The surface we are looking at is built mostly from β-strands and the loops between them. It offers a strand edge with hydrophobic side chains beside it and, farther along, a stretch where aromatic rings mix with charged and polar groups. It belongs to our target, an olfactomedin-like domain-containing protein from Endopterygota, and the sequence shown may be just one domain of it.

Here is the target: MISIFEVDFSADDNGLWVIYSIESSNNTAVAKLSFDPSKEGLNIDYIWNISLNHKQVGEMFIVCGVLYALDSATERESKVSVAIDLYLNKQVEVALQFTNPFRKTTQLGYDHMHKELYSWDRGNQLTYPVRYNELP

And here is the starting design, a minibinder of 71 residues: MSEDYLPGSEYRSYKEMELFEEWRKENGFVNLPDGRVRDKNGKIYSKKEFTKLAEKARKKFLKKIKKEEKQ

Computed backbone of the complex, before any changes:
């Protein structure tokens, strides 16, 4: 059974990314979908099964094919300490300080058009600018 | 209330992601429930084996992208 709190969406120029929990194992699944305009439907391009317990992290989001997990959605001073490069199937070192000003983040996602993280934290919409370590 | 950047993140162009997607389709890679990967011929790669394979592919993709940017 999938609830709406177990499914997160993110879109970019490469497609639609769906993050959900695999109920039988507590693993995190990431599905990458694409729109086929000739069939007016979504195709499943790939599904990752990741040994990351969805219930032991806060919120997750995807930036440029890398899955990030917020350590806590309820501690005011939290961090992102988990990053998994989905294309390489490899953990990437990350140390991002992240603040939950209202201590109840229920959604965290990436807006690739504005290079910002957006969040819903106890009903408040927040944005966090994102810069890459290497800019083109 | 905002951070200037996402430390530790690496830029990955959409062209590189397209090349990865094409590469996965060509090889018929399937992610198994235990995290291993199976190709279209039935060969199974461990996580470490697949990472090495993907890193080699990435090097080729980056070289191709760099050549195309100089044209």
């Amino acid at each position: 059974m999938i609830s709406i709190f177990e499914v997160d969406f993110s879109a970019d120029d490469n497609g639609l990314w769906v993050i959900y929990s695999i109920e039988s194992s507590n693993n995190t699944a990431v599905a990458k979908l694409s729109f086929d305009p000739s069939k007016e439907g979504l195709n499943i391009d790939y599904i990752w099964n990741i040994s990351l317990n969805h219930k032991q992290v806060g919120e997750m989001f995807i930036v440029c094919g890398v899955l990030y997990a917020l350590d806590s959605a309820t501690e005011r001073e939290s961090k992102v300490s988990v990053a998994i490069d989905l294309y390489l199937n490899k953990q990437v070192e990350v140390a991002l300080q992240f603040t939950n000003p209202f201590r109840k983040t229920t959604q965290l996602g990436y807006d690739h058009m504005h290079k910002e993280l957006y969040s819903w934290d106890r009903g408040n919409q927040l944005t966090y600018p994102v810069r890459y370590n290497e800019l083109p | 209330m905002s951070e200037d950047y996402l430390p530790g993140s690496e830029y990955r162009s959409y062209k590189e992601m397209e090349l990865f997607e094409e590469w996965r389709k060509e090889n018929g890679f399937v992610n198994l429930p235990d995290g291993r990967v199976r190709d279209k011929n039935g060969k199974i790669y461990s996580k470490k084996e697949f990472t090495k394979l993907a890193e080699k592919a990435r090097k080729k993709f980056l070289k191709k992208i760099k050549k195309e940017e100089k044209q």

The binder's first strand runs alongside target Arg131. Its first helix lies over target Tyr87, its second strand meets target Tyr46 and Trp48, and its second helix covers target Leu88, Asn89 and Lys90. We judge each substitution by how a computer model rates the interface, so structures and outcomes alike are computed, not measured.

## Variant 1: N31Q

We begin in the binder's second strand with N31Q, which is predicted to boost binding. Asn31 rests against target Tyr46 and Trp48. Glutamine, longer by one methylene, keeps those contacts and hydrogen bonds to the backbone of target Asn49, while its own backbone bonds to Tyr46. The added reach probably helps, even though binder Arg24 loses touch with target Trp48 and Tyr87. We carry N31Q forward.

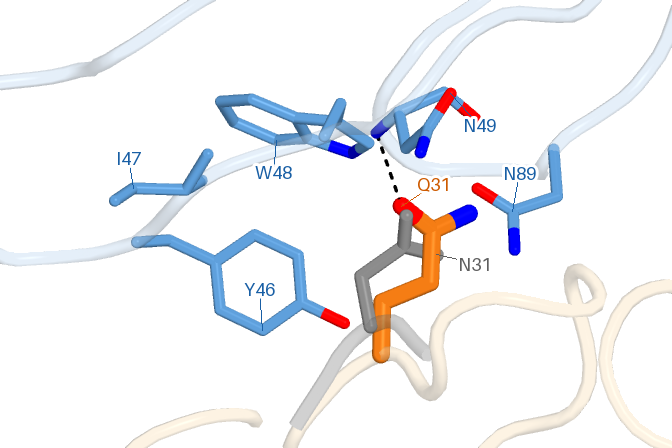
N31Q, with the old side chain in gray, the new one in orange, and target residues including Tyr46, Trp48 and Asn49 in blue. The close-ups each come from a single predicted structure, whose polar contacts are dashed; a bond that most other predictions lack is treated as absent in the text.

## Variant 2: R12M

R12M, in the loop before the first helix, brings a large predicted loss. Arg12 forms a salt bridge with target Asp85, hydrogen bonds to the backbone of target Cys64, and lies against Cys64 and Tyr87. Methionine retains only the Tyr87 contact. It has neither a charge nor a side-chain donor, which suggests that arginine's polar tip is what matters here. Arginine stays.

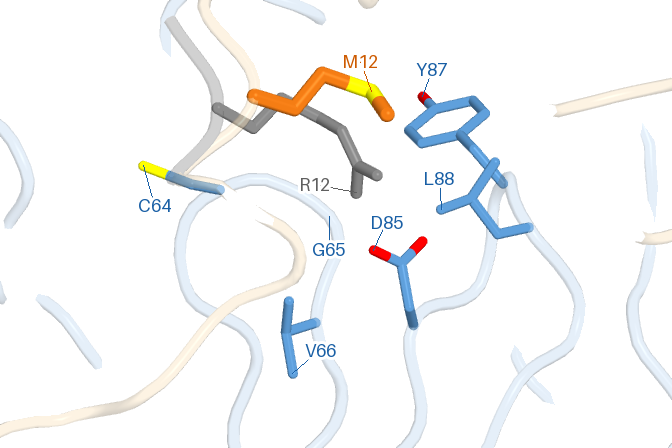
R12M beside target Cys64, Asp85 and Tyr87.

## Variant 3: Y5Q

With Y5Q, in the first strand, the design ranks about the same as the best design so far. Tyrosine leans on target Arg131, and glutamine does likewise while adding a hydrogen bond to target Asn133. The ring seems dispensable, and the new bond may do little more than replace one with water. We keep tyrosine.

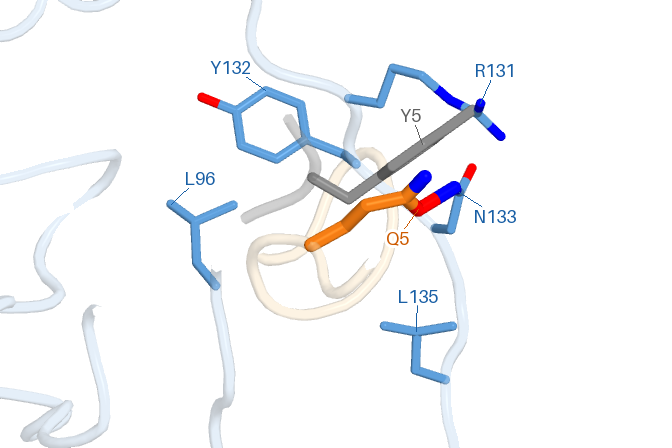
Y5Q alongside target Arg131, Tyr132 and Asn133.

## Variant 4: Q31L

Back in the second strand, Q31L is expected to make a weaker binder. Leucine still touches target Tyr46 and Trp48, and its backbone still bonds to Tyr46, but its side chain cannot hydrogen bond to the backbone of target Asn49. Taken with the asparagine we started from, this suggests that the position benefits from both glutamine's length and its amide. Gln31 remains.

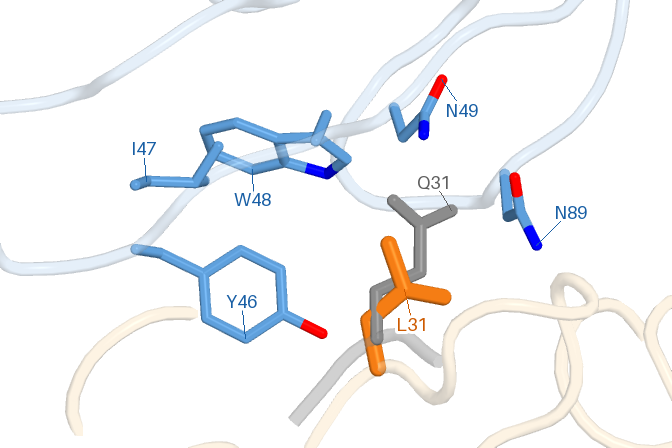
Q31L against target Tyr46, Trp48 and Asn49.

## Variant 5: E21L

In the first helix, E21L ranks lower. Glu21 touches target Lys32 and hydrogen bonds to target Tyr87, though it also sits near the like charge of target Asp45. Leucine removes that repulsion, but gives up Lys32 and Tyr87 for target Trp48, and the whole binder shifts. The polar contacts are plausibly worth more than the repulsion costs, so glutamate is retained.

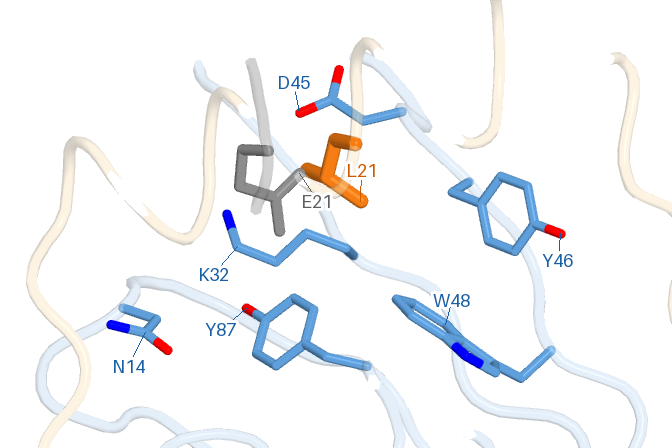
E21L among target Lys32, Asp45, Trp48 and Tyr87.

## Variant 6: E10F

E10F, in the loop after the first strand, is predicted to diminish binding. Glu10 lies against target Tyr132 and Asn133. Phenylalanine instead settles among target Phe61, Val63, Tyr68, Leu96, Leu117 and Val130, with its backbone paired to Arg131 and Asn133. That sounds attractive, but the binder moves, and its Leu6 loses target Tyr68 and Val130. The ring may be gaining its place at the expense of existing packing. We leave it behind.

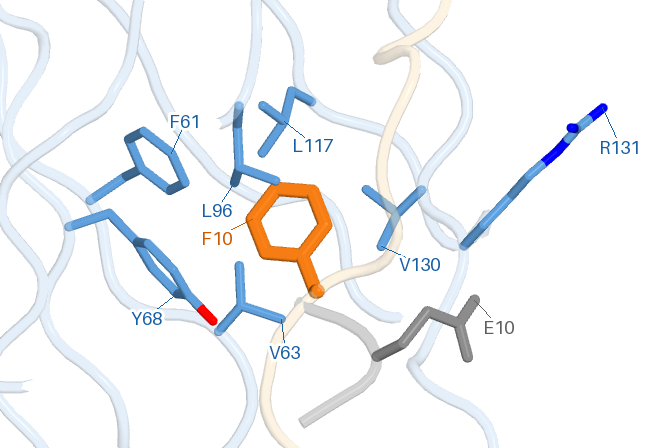
E10F near target Phe61, Tyr68, Leu96 and Val130, with the old binder laid onto the new pose.

## Variant 7: G35L

The third-strand substitution G35L gives a predicted loss. Glycine only grazes target Asn89, whereas leucine contacts target Ile84 and Asn89 and bonds to the latter through its backbone. Meanwhile, binder Gln31 loses its hydrogen bond to target Asn49. Making room for leucine may disturb that neighbouring interaction, and we stay with glycine.

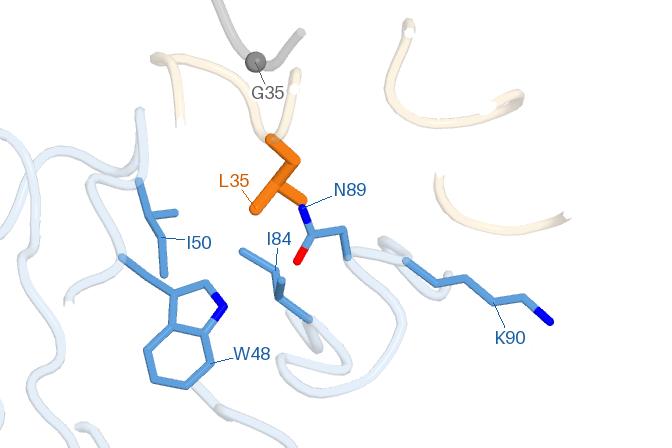
G35L near target Ile84 and Asn89, with the old binder superimposed on the new pose.

## Variant 8: E3S

Near the binder's amino terminus, E3S leaves predicted binding essentially unchanged. Glu3 forms a salt bridge with target Arg131, while serine merely brushes target Gln97. A charge pair near a chain end, probably well exposed to water, may contribute little. The substitution is not carried forward.

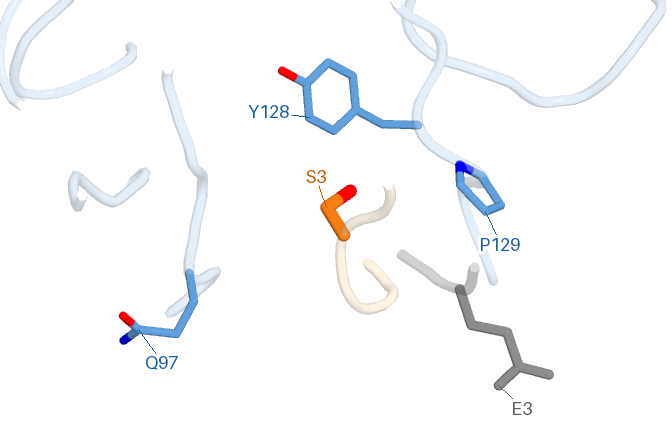
E3S near target Gln97, Tyr128 and Pro129, with the old binder overlaid on the new pose.

## Variant 9: L6V

L6V, in the first strand, ranks about level with the best design so far. Leucine reaches target Tyr68, Leu96 and Val130, and the shorter valine reaches only Tyr68. The contacts do not explain why that costs so little, although valine's general preference for strands could compensate. We continue with leucine.

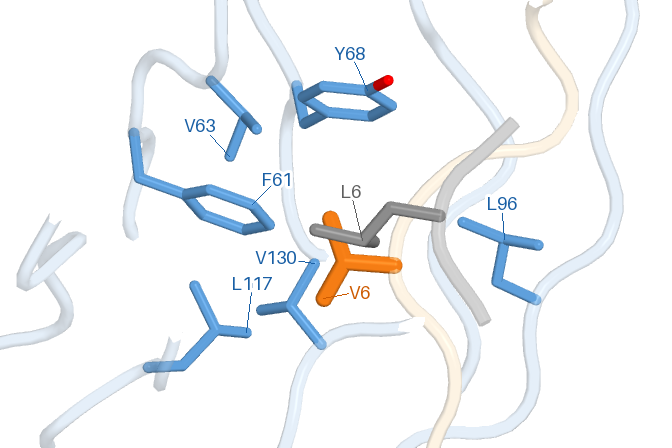
L6V facing target Tyr68, Leu96 and Val130.

## Variant 10: E21D

Returning to the first helix, E21D produces no clear predicted gain or loss. Aspartate preserves the hydrogen bond to target Tyr87, adds one to target Asn14, forms a salt bridge with target Lys32, and no longer crowds target Asp45. Compare that with leucine: the site appears to favor an acidic, hydrogen-bonding group of either length. Glu21 stays in place.

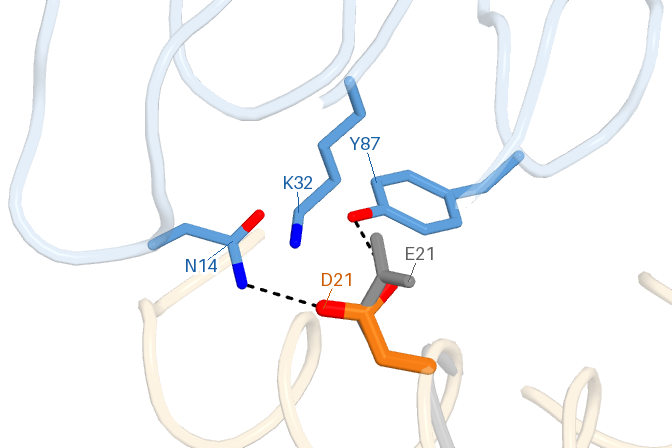
E21D with target Asn14, Lys32 and Tyr87.

## Variant 11: Y11G

Y11G removes an entire side chain from the loop after the first strand, and the ranking hardly moves. In the best design so far, Tyr11 only skims target Leu135, and glycine makes similarly faint contact with target Tyr132. There is apparently little packing to lose, and binder Ser9 now meets target Val63 and Val66. Tyrosine is kept.

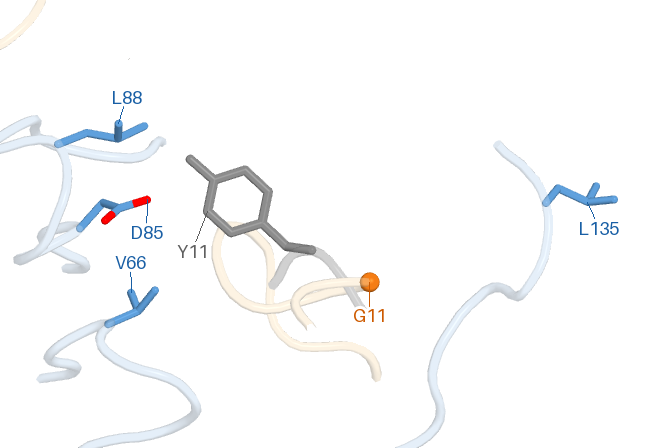
Y11G near target Val66, Asp85, Leu88 and Leu135.

## Variant 12: D4F

At the start of the first strand, D4F is expected to make a stronger binder. Aspartate scarcely engages target Leu96, Gln97 and Arg131. Phenylalanine nestles among target Phe61, Val80, Leu96, Phe98 and Leu117, and its backbone pairs with those of target Pro129 and Arg131.

Burying a ring in this hydrophobic pocket, together with the strand pairing, probably accounts for the gain. E10F reaches some of the same residues, but here binder Leu6 holds on to target Tyr68 and Val130, and trades Leu96 for Val63 and Tyr132. D4F joins N31Q in the best design so far.

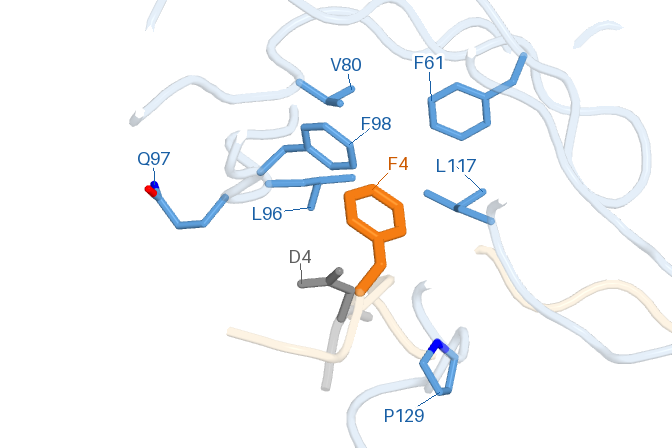
D4F among target Phe61, Val80, Leu96, Phe98 and Leu117.

## Variant 13: F20I

F20I, in the first helix, is predicted to diminish binding. Phe20 spans target Tyr87 and Leu88, but isoleucine contacts only Tyr87. Both side chains are hydrophobic, so the ring's reach and broad face may be the difference. Isoleucine's branching near the backbone can also be awkward in a helix. We hold on to phenylalanine.

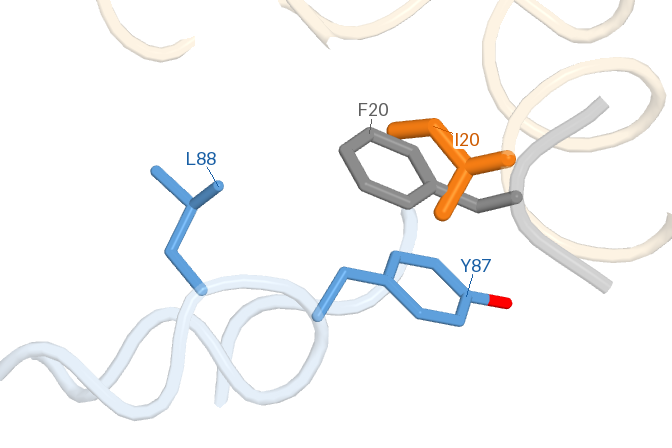
F20I over target Tyr87 and Leu88.

## Variant 14: E10D

The loop substitution E10D ranks much the same. With Phe4 present, binder Glu10 hydrogen bonds to target Tyr68 and touches target Val92. Aspartate keeps the bond and loses the Val92 contact, which therefore seems minor. This modest shortening is tolerated where the earlier aromatic replacement is not, but we do not adopt it.

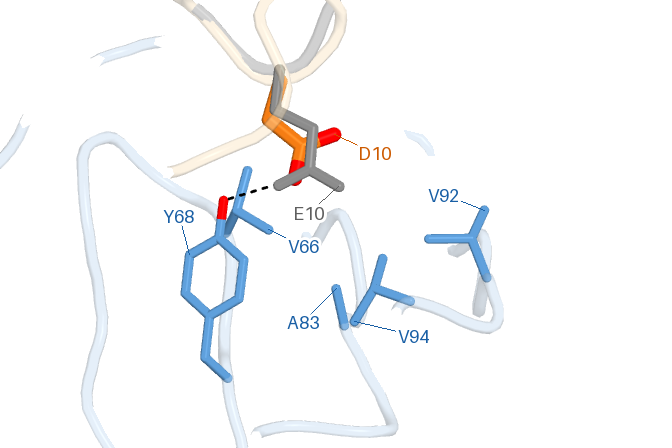
E10D beside target Tyr68 and Val92.

## Variant 15: F50R

Moving to the second helix, F50R ranks lower. Phenylalanine rests on target Asn89. Arginine maintains that contact and adds a hydrogen bond to the backbone of target Tyr87, so the contacts alone do not explain the loss. Partly burying a charge, or upsetting the binder's own packing, are possibilities. Phe50 remains.

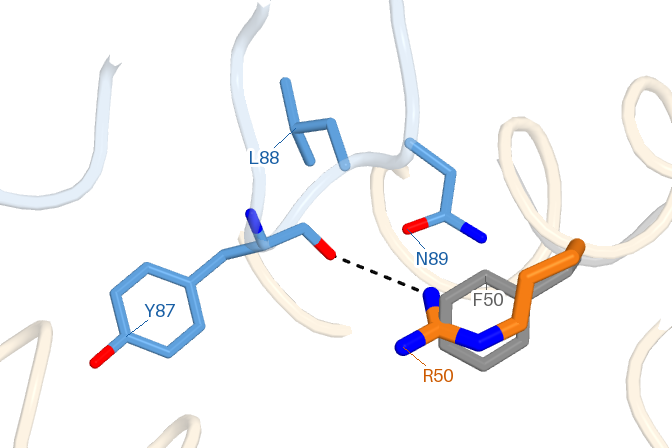
F50R next to target Tyr87, Leu88 and Asn89.

## Variant 16: L6M

Back in the first strand, L6M is predicted to bind about as well as the best design so far. Methionine preserves the backbone pairing with target Arg131 and Asn133 and the packing against target Tyr68 and Tyr132, while exchanging Val63 and Val130 for Leu96. Together with valine, it suggests that several hydrophobic shapes fit here. We keep leucine.

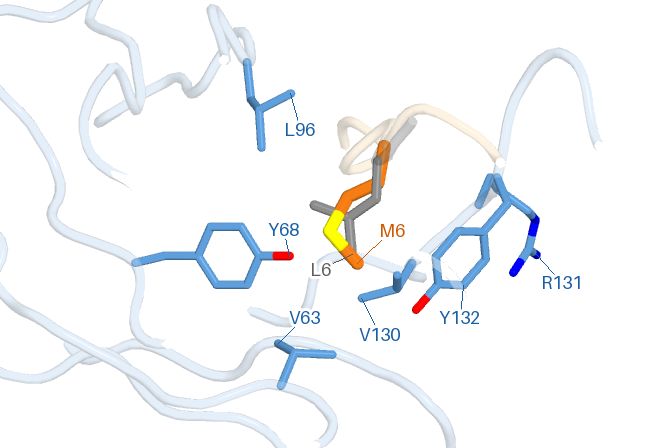
L6M among target Val63, Tyr68, Leu96, Val130 and Tyr132.

## Variant 17: F50H

F50H, in the second helix, is neutral in the prediction. Histidine has only glancing contact with target Asn89, which binder Lys47 now touches. Close packing from position 50 onto Asn89 thus seems unnecessary, and arginine's problem may lie in its charge or shape. The design keeps phenylalanine.

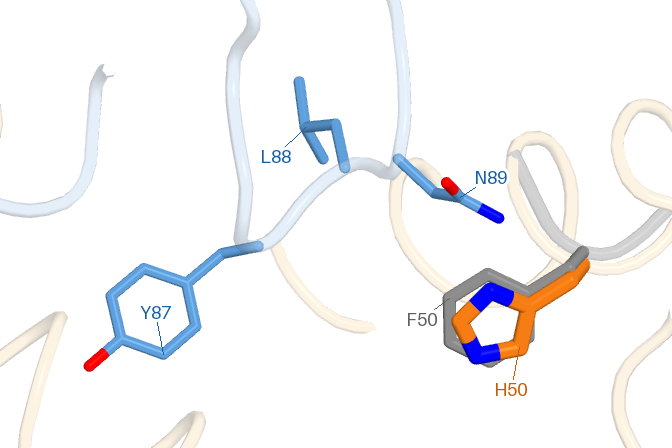
F50H beside target Tyr87, Leu88 and Asn89.

## Variant 18: M17I

In the first helix, M17I makes no appreciable difference to the ranking. Both side chains sit against target Asn14, Cys64 and Tyr87. Here isoleucine covers the same residues as the side chain it replaces, which may be why it is tolerated better than at position 20. Methionine stays.

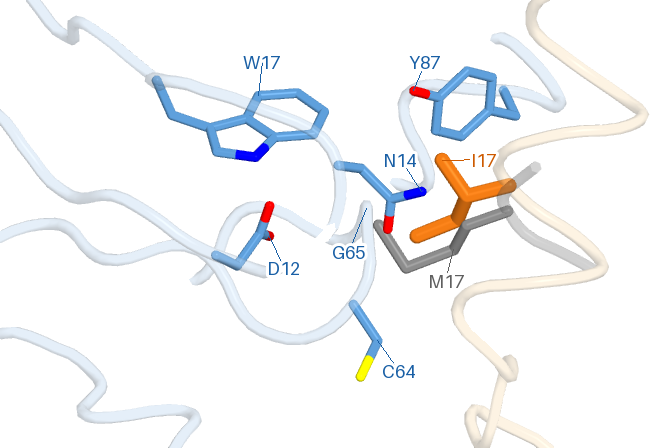
M17I against target Asn14, Cys64 and Tyr87.

## Variant 19: F29K

F29K, in the loop before the second strand, is expected to make a much weaker binder. Neither side chain does more than brush target Tyr46, so direct contacts cannot explain a loss this large. Nearby, however, binder Gln31 loses its hydrogen bond to target Asn49. Phe29 may support the binder's own fold and so position that strand. We retain it.

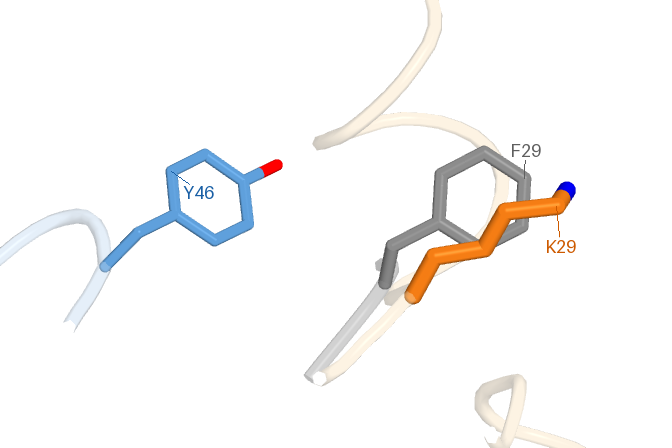
F29K near target Tyr46.

## What this target wants from a binder

The best design overall is D4F+N31Q, which ranks far higher than the starting design and has a confidently predicted interface.

Its sequence is: MSEFYLPGSEYRSYKEMELFEEWRKENGFVQLPDGRVRDKNGKIYSKKEFTKLAEKARKKFLKKIKKEEKQ

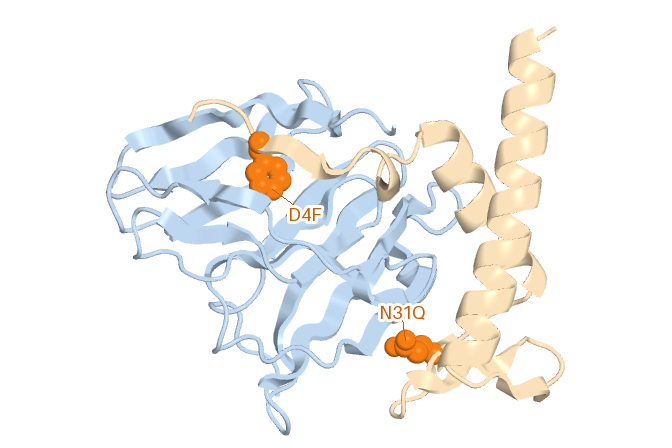
The final complex, with the target in pale blue, the binder in pale orange, and the side chains changed by D4F+N31Q as orange spheres.

At one end of the site, the predictions favor a binder strand that pairs with the target's backbone from Pro129 to Asn133. That strand does best with phenylalanine at position 4, filling the pocket around target Phe61 and Phe98. At binder position 6, leucine, valine and methionine all serve.

Around target Tyr87, they favor mixed chemistry on the binder: arginine at 12 to pair with target Asp85, methionine or isoleucine at 17, phenylalanine at 20 to reach target Leu88, and an acidic residue at 21 beside target Lys32. Over target Tyr46 and Trp48, they favor glutamine at binder position 31, long enough to bond to the backbone of target Asn49.

Above all, the predictions argue against trading binder Arg12 for methionine or Phe29 for lysine. They also disfavor leucine at binder positions 21, 31 and 35, phenylalanine at 10, isoleucine at 20 and arginine at 50, while positions 3, 5 and 11 tolerate the substitutions tried. In these models, extra contacts seem to pay when they suit the local chemistry and leave the binder's important interactions in place.